Designing a nanobody against the UPF0122 protein GX807_03210

The site on GX807_03210, a UPF0122 protein from an Erysipelotrichia bacterium, poses a problem of mixed chemistry. Its helices display leucines and isoleucines close to glutamates, lysines and asparagines. Covering nonpolar surface is generally favorable, but stripping water from a charged or polar group is costly unless it finds a new partner, and here a binder meets both at once.

The target sequence, which may be one domain of the protein, is: MSELENIILANKLLEVYGDLLTSNQKAIMSDYYAYNLSFAEIAKNRKISRAAVSDSLKKSLLKLENFENKLQIIKNNGQILKDLEQLEMLSKDVQILELINKIKGMM

The starting nanobody is: QVQLQESGGGLVQTGGSLRLSCKASGRIRNIYVMAWSRQAPGKQREFVASIVDYLDFTYYSGSVKGRFTVSRDNAKETVYLQMNDLKPEDSAVYYCAARNYFIGDYSESGFDYWGRGTQVTVSS

Backbone model:
């Protein structure tokens, strides 16, 4: 798997569900996936072992995946966005197009 | 709890095209990634292409990039593999695969569900 693809997908999970993690879990996840710090850098900065960093990332990612499996916000928003894009292609009415853009902004 | 059924395999000449289909059924709401892999006789199963459900996020092996396109018809719960400019080395049993989570690898162990496969044979 491309490392870039894993980073993109993990950051999507963090964007939607990151606030449901503990402060420490979210911070370590952000260090690795958003700020591109190595396990060694995270371990040094947070004064924990590399093994603890690895364990936190694994458990946090599993938790985020479980949230999406149960709540399906990412999946549902993806489907809604595709339907809105199809509506944009079908309409020339400025008022309808403005409403579509407003809905997309709420997502 | 998820069943995957491939179709569309067959015999095609070098340079030809073929479209495979994979229909998913059962508890499909929890599937996040669908993929195609292939296995030639005497070879290990190899990744071909994947698509992340509803996000249009696709990934291709280097050997098929530019020739193959994966796509999804959400209404029919079907994933397609459009194979263009086929070569004899593309001959294999093609398998559909799926998993319940976004992040994973593309190895055989990275997927939870597998279809039974469909044969593609590319003649000289």
């Amino acid at each position: 798997m491309s490392e870039l693809e894993n980073i993109i997908l993990a950051n999507k999970l963090l964007e939607v569900y990151g606030d449901l993690l503990t402060s420490n879990q979210k911070a370590i996840m952000s260090d690795y996936y958003a700020y591109n710090l190595s396990f060694a850098e995270i371990a040094k900065n947070r004064k924990i072992s590399r093994a603890a960093v690895s364990d936190s990332l694994k458990k946090s990612l599993l938790k985020l995946e479980n949230f999406e499996n149960k709540l399906q916000i990412i999946k549902n928003n993806g489907q809604i966005l595709k339907d809105l894009e199809q509506l944009e292609m079908l309409s020339k009415d400025v008022q309808i197009l403005e409403l579509i853009n407003k809905i997309k902004g709420m997502m | 709890q998820v069943q995957l059924q491939e179709s569309g395999g067959g015999l095609v000449q070098t340079g030809g095209s073929l479209r495979l289909s994979c229909k998913a059924s059962g508890r499909i709401r929890n599937i996040y990634v669908m993929a195609w892999s292939r296995q030639a006789p005497g070879k290990q199963r190899e990744f071909v292409a994947s698509i992340v459900d509803y996000l249009d996020f696709t990934y291709y092996s280097g050997s098929v990039k530019g020739r193959f396109t994966v796509s999804r018809d959400n209404a029919k719960e079907t994933v397609y593999l459009q194979m263009n400019d086929l070569k004899p080395e593309d001959s294999a049993v093609y398998y559909c695969a799926a998993r319940n989570y976004f992040i994973g690898d593309y190895s055989e162990s990275g997927f939870d569900y597998w279809g039974r496969g469909t044969q593609v044979t590319v003649s000289s």

All structures here are computed, and every change in binding is a prediction rather than a measurement. Residues are numbered sequentially along each chain, not by an antibody scheme. Each step makes mutations in the template, meaning the best nanobody so far, and is compared with it. CDR1, CDR2 and CDR3 are the nanobody's binding loops.

Step 1. V52D and Y54L change CDR2, where Val52 rests on target Leu9 and Tyr54 lies against target Lys75, Gly78 and Gln79. Predicted affinity is lower, so the template stays. Asp52 sits near the like charge of target Glu5, Leu54 shifts onto target Leu9, Glu68, Ile74 and Lys75, and binder Tyr32 loses its hydrogen bond to the target backbone. Charge repulsion is a plausible cause, though either mutation could contribute.

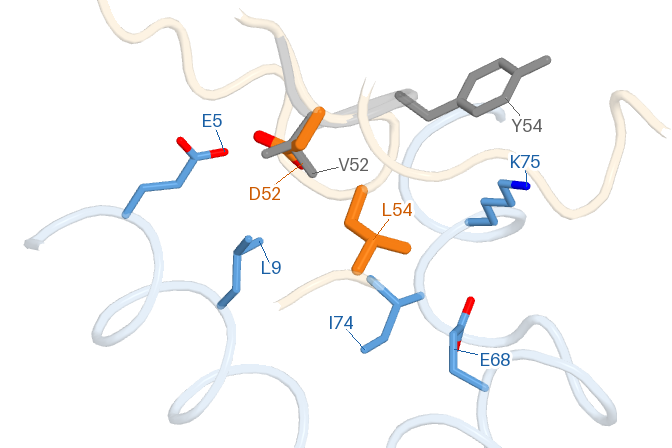
Y54L and V52D near target Glu5, Leu9 and Lys75, with the old binder laid onto the new pose, old side chains in gray, new ones in orange and target residues in blue. Each close-up shows one of several predicted models, with close polar atoms joined by dashes; only those that persist from model to model count as bonds in the text.

Step 2. I103K puts a charge in CDR3, where Ile103 nestles among target Asn6, Leu9, Ala10 and Leu61 while its backbone hydrogen-bonds to target Glu65. The variant has lower predicted affinity and is dropped. Its pose is too uncertain to supply contacts, but this largely nonpolar patch probably offers a lysine little in return for lost water.

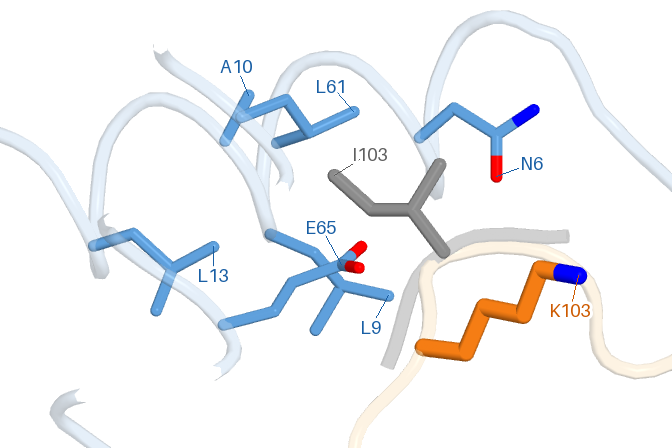
I103K among target Asn6, Leu9, Ala10 and Leu61.

Step 3. Y32H in CDR1 comes with G104W in CDR3. Tyr32 hydrogen-bonds to the backbone and side chain of target Glu68 and leans on that residue and Lys75, while Gly104 only grazes target Met1 and Asn6. Predicted affinity is much lower, and neither mutation is kept. No reliable pose emerges. Histidine may fall short of the tyrosine's partners, tryptophan may not fit, or both.

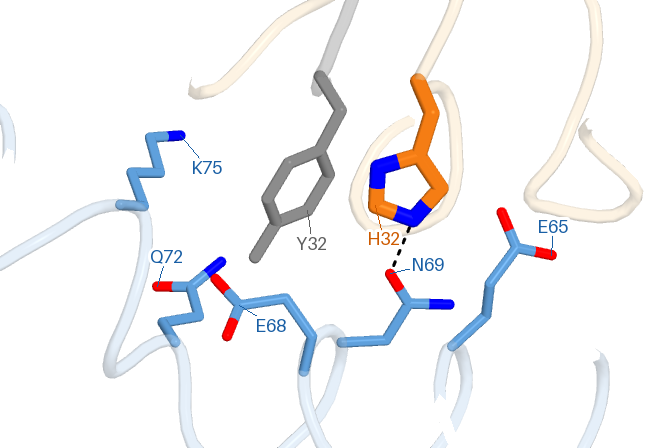
Y32H beside target Glu68, Gln72 and Lys75.

Step 4. N30Q lengthens a CDR1 residue that brushes target Asn69, Gln72 and Lys75, and Y59L replaces a CDR2 ring lying on target Ser2 and Glu5. Predicted affinity is about the same, and the template stands. Gln30 remains peripheral, Leu59 covers the ring's partners plus target Met1, and binder Gly104 gains a backbone hydrogen bond to target Asn6. The new side chains seem to do much the same job as the old.

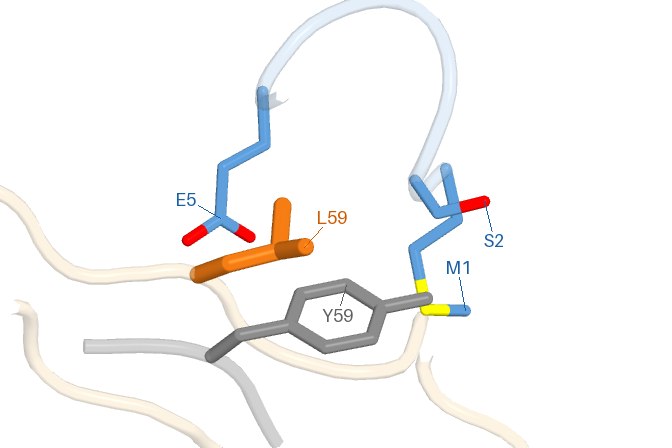
Y59L with target Met1, Ser2 and Glu5.

Step 5. R99E reverses the charge of a CDR3 residue with no steady target contact, while G104F adds a ring to the lightly touching Gly104. The pair is discarded with much lower predicted affinity. Without a dependable pose, the cause stays open: bulk at 104 is a suspect, as in step 3, but the charge reversal could also disturb the loop.

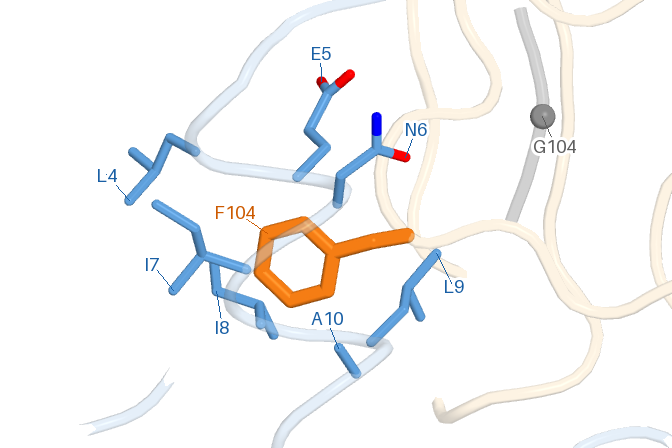
G104F near target Glu5, Asn6 and Leu9, with the variant laid onto the earlier design's pose.

Step 6. F57L and I103V trim two nonpolar side chains. Phe57 in CDR2 covers target Glu5, Ile8 and Leu9, and Ile103 occupies the patch around target Ala10. Predicted affinity is higher, and both mutations enter the template. Leu57 still meets target Glu5 and Leu9, and Val103 keeps all the isoleucine's partners. Binder Gly104 gains a backbone hydrogen bond to target Asn6, while binder Tyr101 leaves target Glu65. Smaller residues may let the loops settle better, although neither mutation can be credited alone.

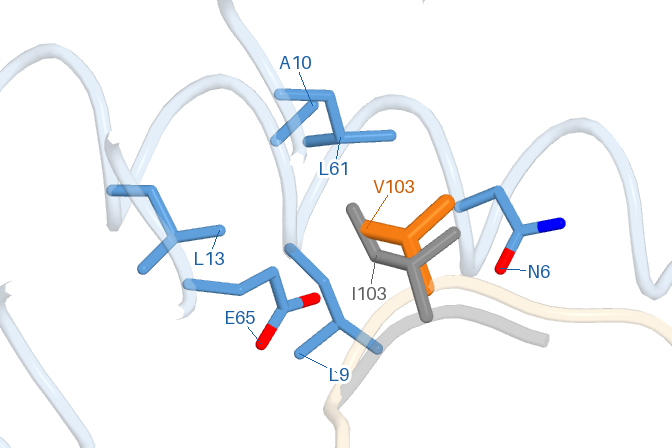
I103V among target Asn6, Leu9, Ala10 and Leu61.

Step 7. Y32L removes the tyrosine bonded to target Glu68, and Y106D replaces a CDR3 tyrosine that touches target Ser2 and hydrogen-bonds to target Glu5. Predicted affinity is much lower, so both tyrosines stay. The variant cannot be placed with confidence. Leucine has no hydroxyl to offer, and aspartate may be repelled by the target's Glu5, so either could be responsible.

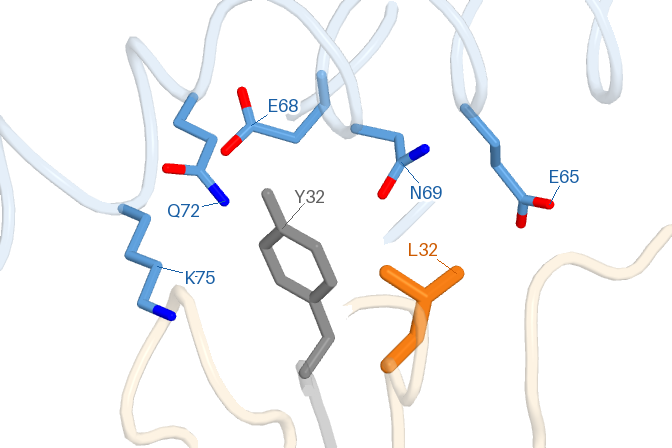
Y32L beside target Glu68, Gln72 and Lys75.

Step 8. F102N alters a CDR3 residue whose ring lies on target Leu9, Leu13 and Ile74 and whose backbone bonds to target Glu65. This single mutation gives much lower predicted affinity and is rejected. There is no trustworthy pose, but a small polar amide is presumably a poor cover for those aliphatic side chains.

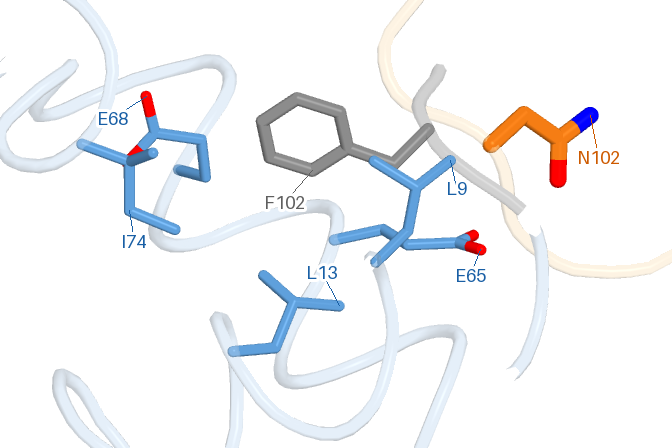
F102N with target Leu9, Leu13, Glu65 and Ile74.

Step 9. I28T and R29F change neighbors in CDR1. Ile28 skims target Lys75, while Arg29 rests on target Gln72 and bonds through its backbone to both of those residues. With lower predicted affinity, the pair is set aside. Thr28 stays marginal, and Phe29 keeps the backbone bonds but loses the packing. Binder Ile31 also loses its backbone bond to target Lys75, suggesting a less well seated loop.

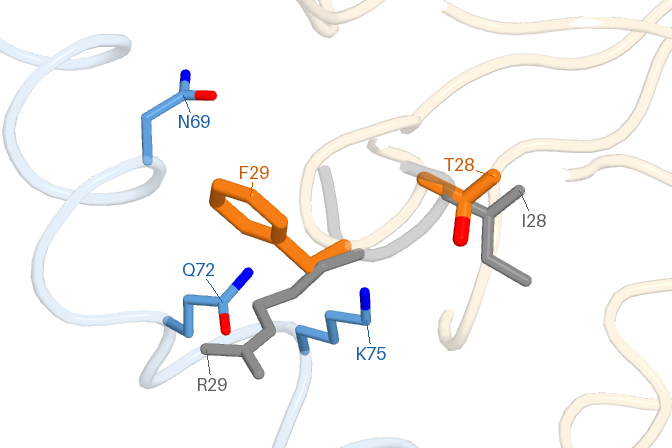
R29F and I28T near target Asn69, Gln72 and Lys75.

Step 10. F102H puts a polar ring where phenylalanine covers target Leu9, Leu13 and Ile74. Predicted affinity is lower, and Phe102 remains. His102 abandons that cluster to touch and hydrogen-bond with target Glu65. Binder Val52 and Leu57 also lose target Leu9, although binder Tyr101 moves onto it. Together with step 8, this suggests that a new hydrogen bond does not repay lost nonpolar contact here.

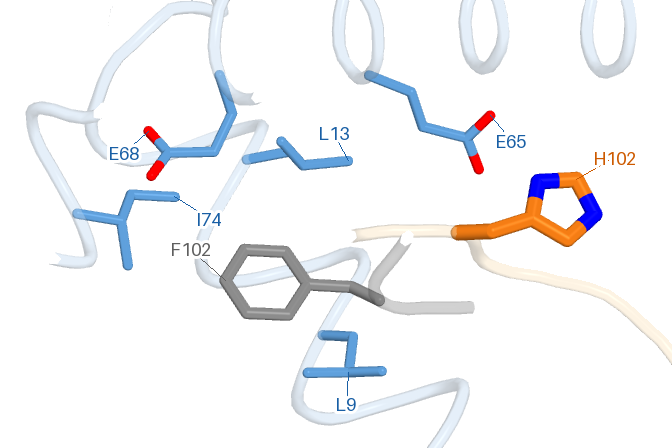
F102H with target Leu9, Leu13, Glu65 and Ile74.

Step 11. Y59K introduces a positive charge where Tyr59 lies along target Met1, Ser2 and Glu5. Predicted affinity is much higher, making this the template. Lys59 forms salt bridges with target Glu3 and Glu5, and binder Tyr101 and Tyr106 gain contact with target Glu65 and Glu3, respectively. Charge pairing is the likely reason, since neither tyrosine nor the leucine of step 4 can offset this acidic stretch.

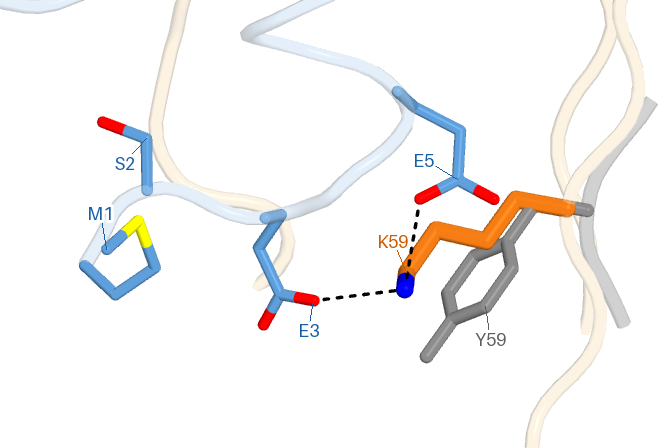
Y59K with target Met1, Ser2, Glu3 and Glu5.

Step 12. Y32S keeps a hydroxyl but removes the ring of Tyr32, which now hydrogen-bonds to target Glu68 and Gln72 and presses against target Glu68 and Lys75. The result is much lower predicted affinity, and the template is unchanged. Ser32 makes no lasting contact, and binder Asn30 and Asn100 lose hydrogen bonds to target Asn69. The ring apparently supplies both packing and the reach that the hydroxyl needs.

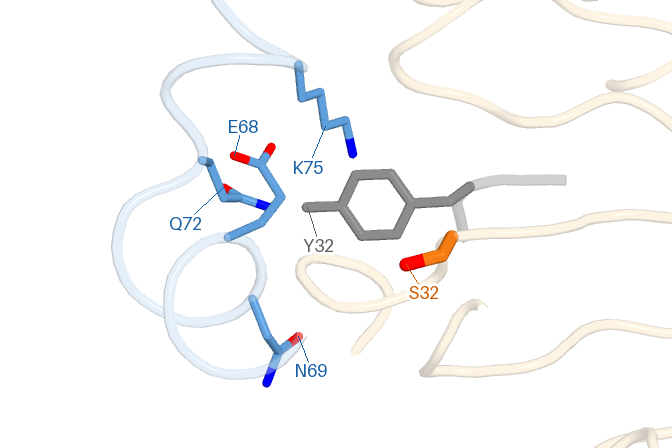
Y32S beside target Glu68, Asn69, Gln72 and Lys75.

Step 13. I28E places an acid at a position just touching target Lys75, and K59N removes the charge paired with target Glu3 and Glu5. Predicted affinity comes out lower, and neither is adopted. Glu28 finds no steady partner, Asn59 only brushes target Met1 and Glu5, and binder Arg29 lets go of target Gln72. The missing salt bridges probably matter, given step 11, but the CDR1 change may add to the cost.

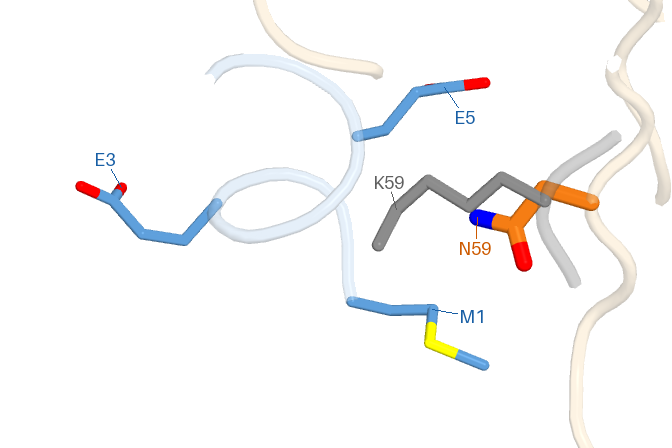
K59N with target Met1, Glu3 and Glu5.

Step 14. Y54F takes the hydroxyl from a ring lying on target Lys75 and Gly78, and F102L replaces the ring now contacting target Leu9, Leu13, Glu68 and Ile74. Predicted affinity is higher, and the template takes both. Phe54 adds contact with target Ile74, while Leu102 retains the two target leucines and the backbone bond to Glu65. Hydrogen bonds from binder Asn30 and Asn100 to target Asn69 disappear. A better nonpolar fit may outweigh that loss, though each mutation's share is unknown.

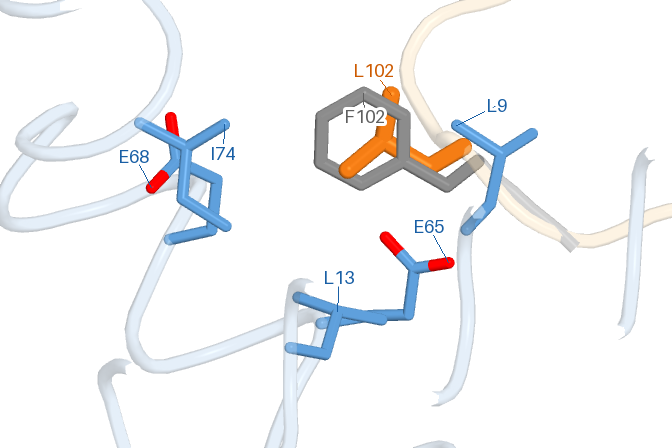
F102L with target Leu9, Leu13, Glu65 and Ile74.

Step 15. L57F restores a ring where Leu57 meets target Glu5, Ile8 and Leu9, and Y106A truncates a tyrosine now in only glancing contact with target Glu3, Glu5, Asn6 and Leu9. Predicted affinity is much lower, so both are dropped. Phe57 has the same partners as the leucine, and Ala106 has no steady ones. These small contact changes do not explain so large a loss.

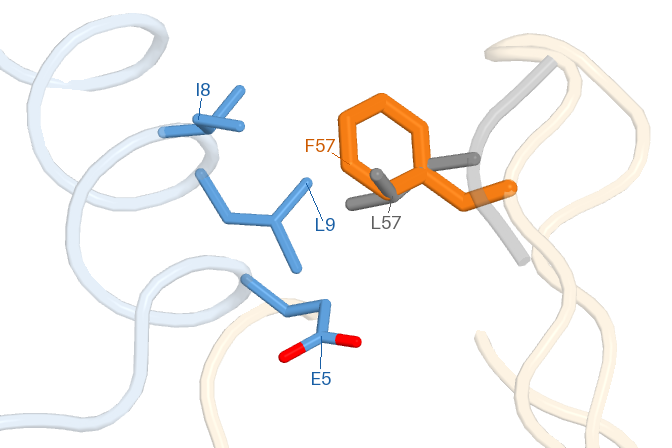
L57F against target Glu5, Ile8 and Leu9.

Step 16. G104N adds a side chain to the glycine whose backbone bonds to target Asn6. Much lower predicted affinity follows, and Gly104 stays. Asn104 keeps that bond, so the contacts give no explanation. The loop may need glycine's small size or unusual backbone freedom, which would also fit steps 3 and 5.

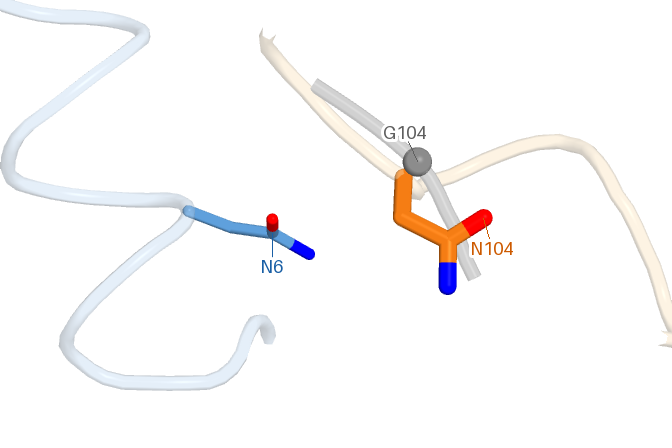
G104N beside target Asn6.

Step 17. R29L replaces an arginine that bonds to target Gln72 through its side chain and to target Gln72 and Lys75 through its backbone. Predicted affinity is essentially unchanged, and the template keeps Arg29. Leu29 preserves the backbone bonds, so the side-chain bond seems dispensable. Phe29 preserves them too in step 9, where the loss may instead reflect the ring or the accompanying mutation.

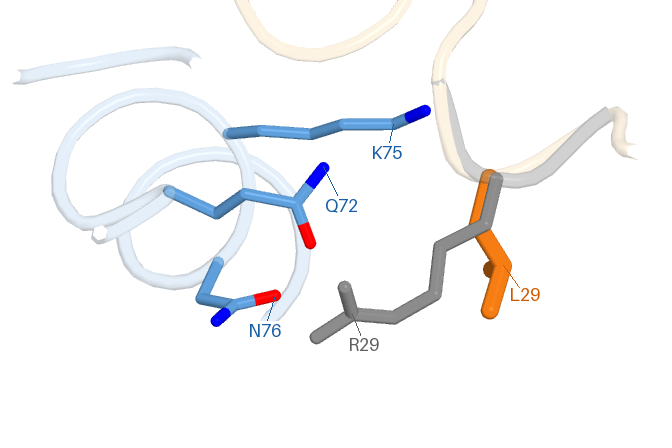
R29L near target Gln72, Lys75 and Asn76.

The best design is the template from step 14, which carries Y54F, F57L, Y59K, F102L and I103V. Its predicted affinity is much higher than that of the start, and its interface is modelled with confidence.

Its sequence is: QVQLQESGGGLVQTGGSLRLSCKASGRIRNIYVMAWSRQAPGKQREFVASIVDFLDLTKYSGSVKGRFTVSRDNAKETVYLQMNDLKPEDSAVYYCAARNYLVGDYSESGFDYWGRGTQVTVSS

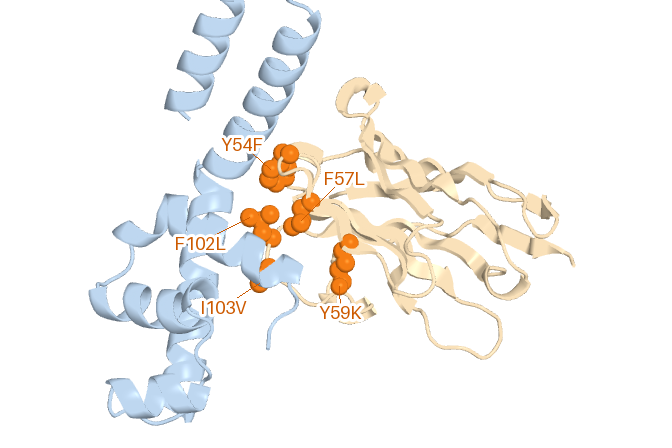
The final complex, with the target in pale blue, the binder in pale orange and side chains that differ from the start as orange spheres.

For this target, the predictions favor a nonpolar center with matched polar partners around it. Binder Leu57, Leu102 and Val103 surround target Leu9, and binder Phe54 reaches target Ile74. Moderately sized aliphatic side chains suffice at 57, 102 and 103, although each arrives in a paired change. Around them, the clearest preferences are lysine at 59 facing target Glu3 and Glu5, tyrosine at 32 reaching target Glu68 and Gln72, and glycine at 104. The final model also has backbone hydrogen bonds from binder positions 29 and 31 to target Lys75 and from 102 and 103 to target Glu65. Binder Asp53 and Asp56 form salt bridges with target Lys82, though no step tests them.

Single mutations argue against polar side chains at binder position 102, lysine at 103, serine at 32 and asparagine at 104. Paired mutations give less certain warnings against an acid at 52, a large ring at 104, and the loss of the binder's Tyr106 or its positive charge at 59.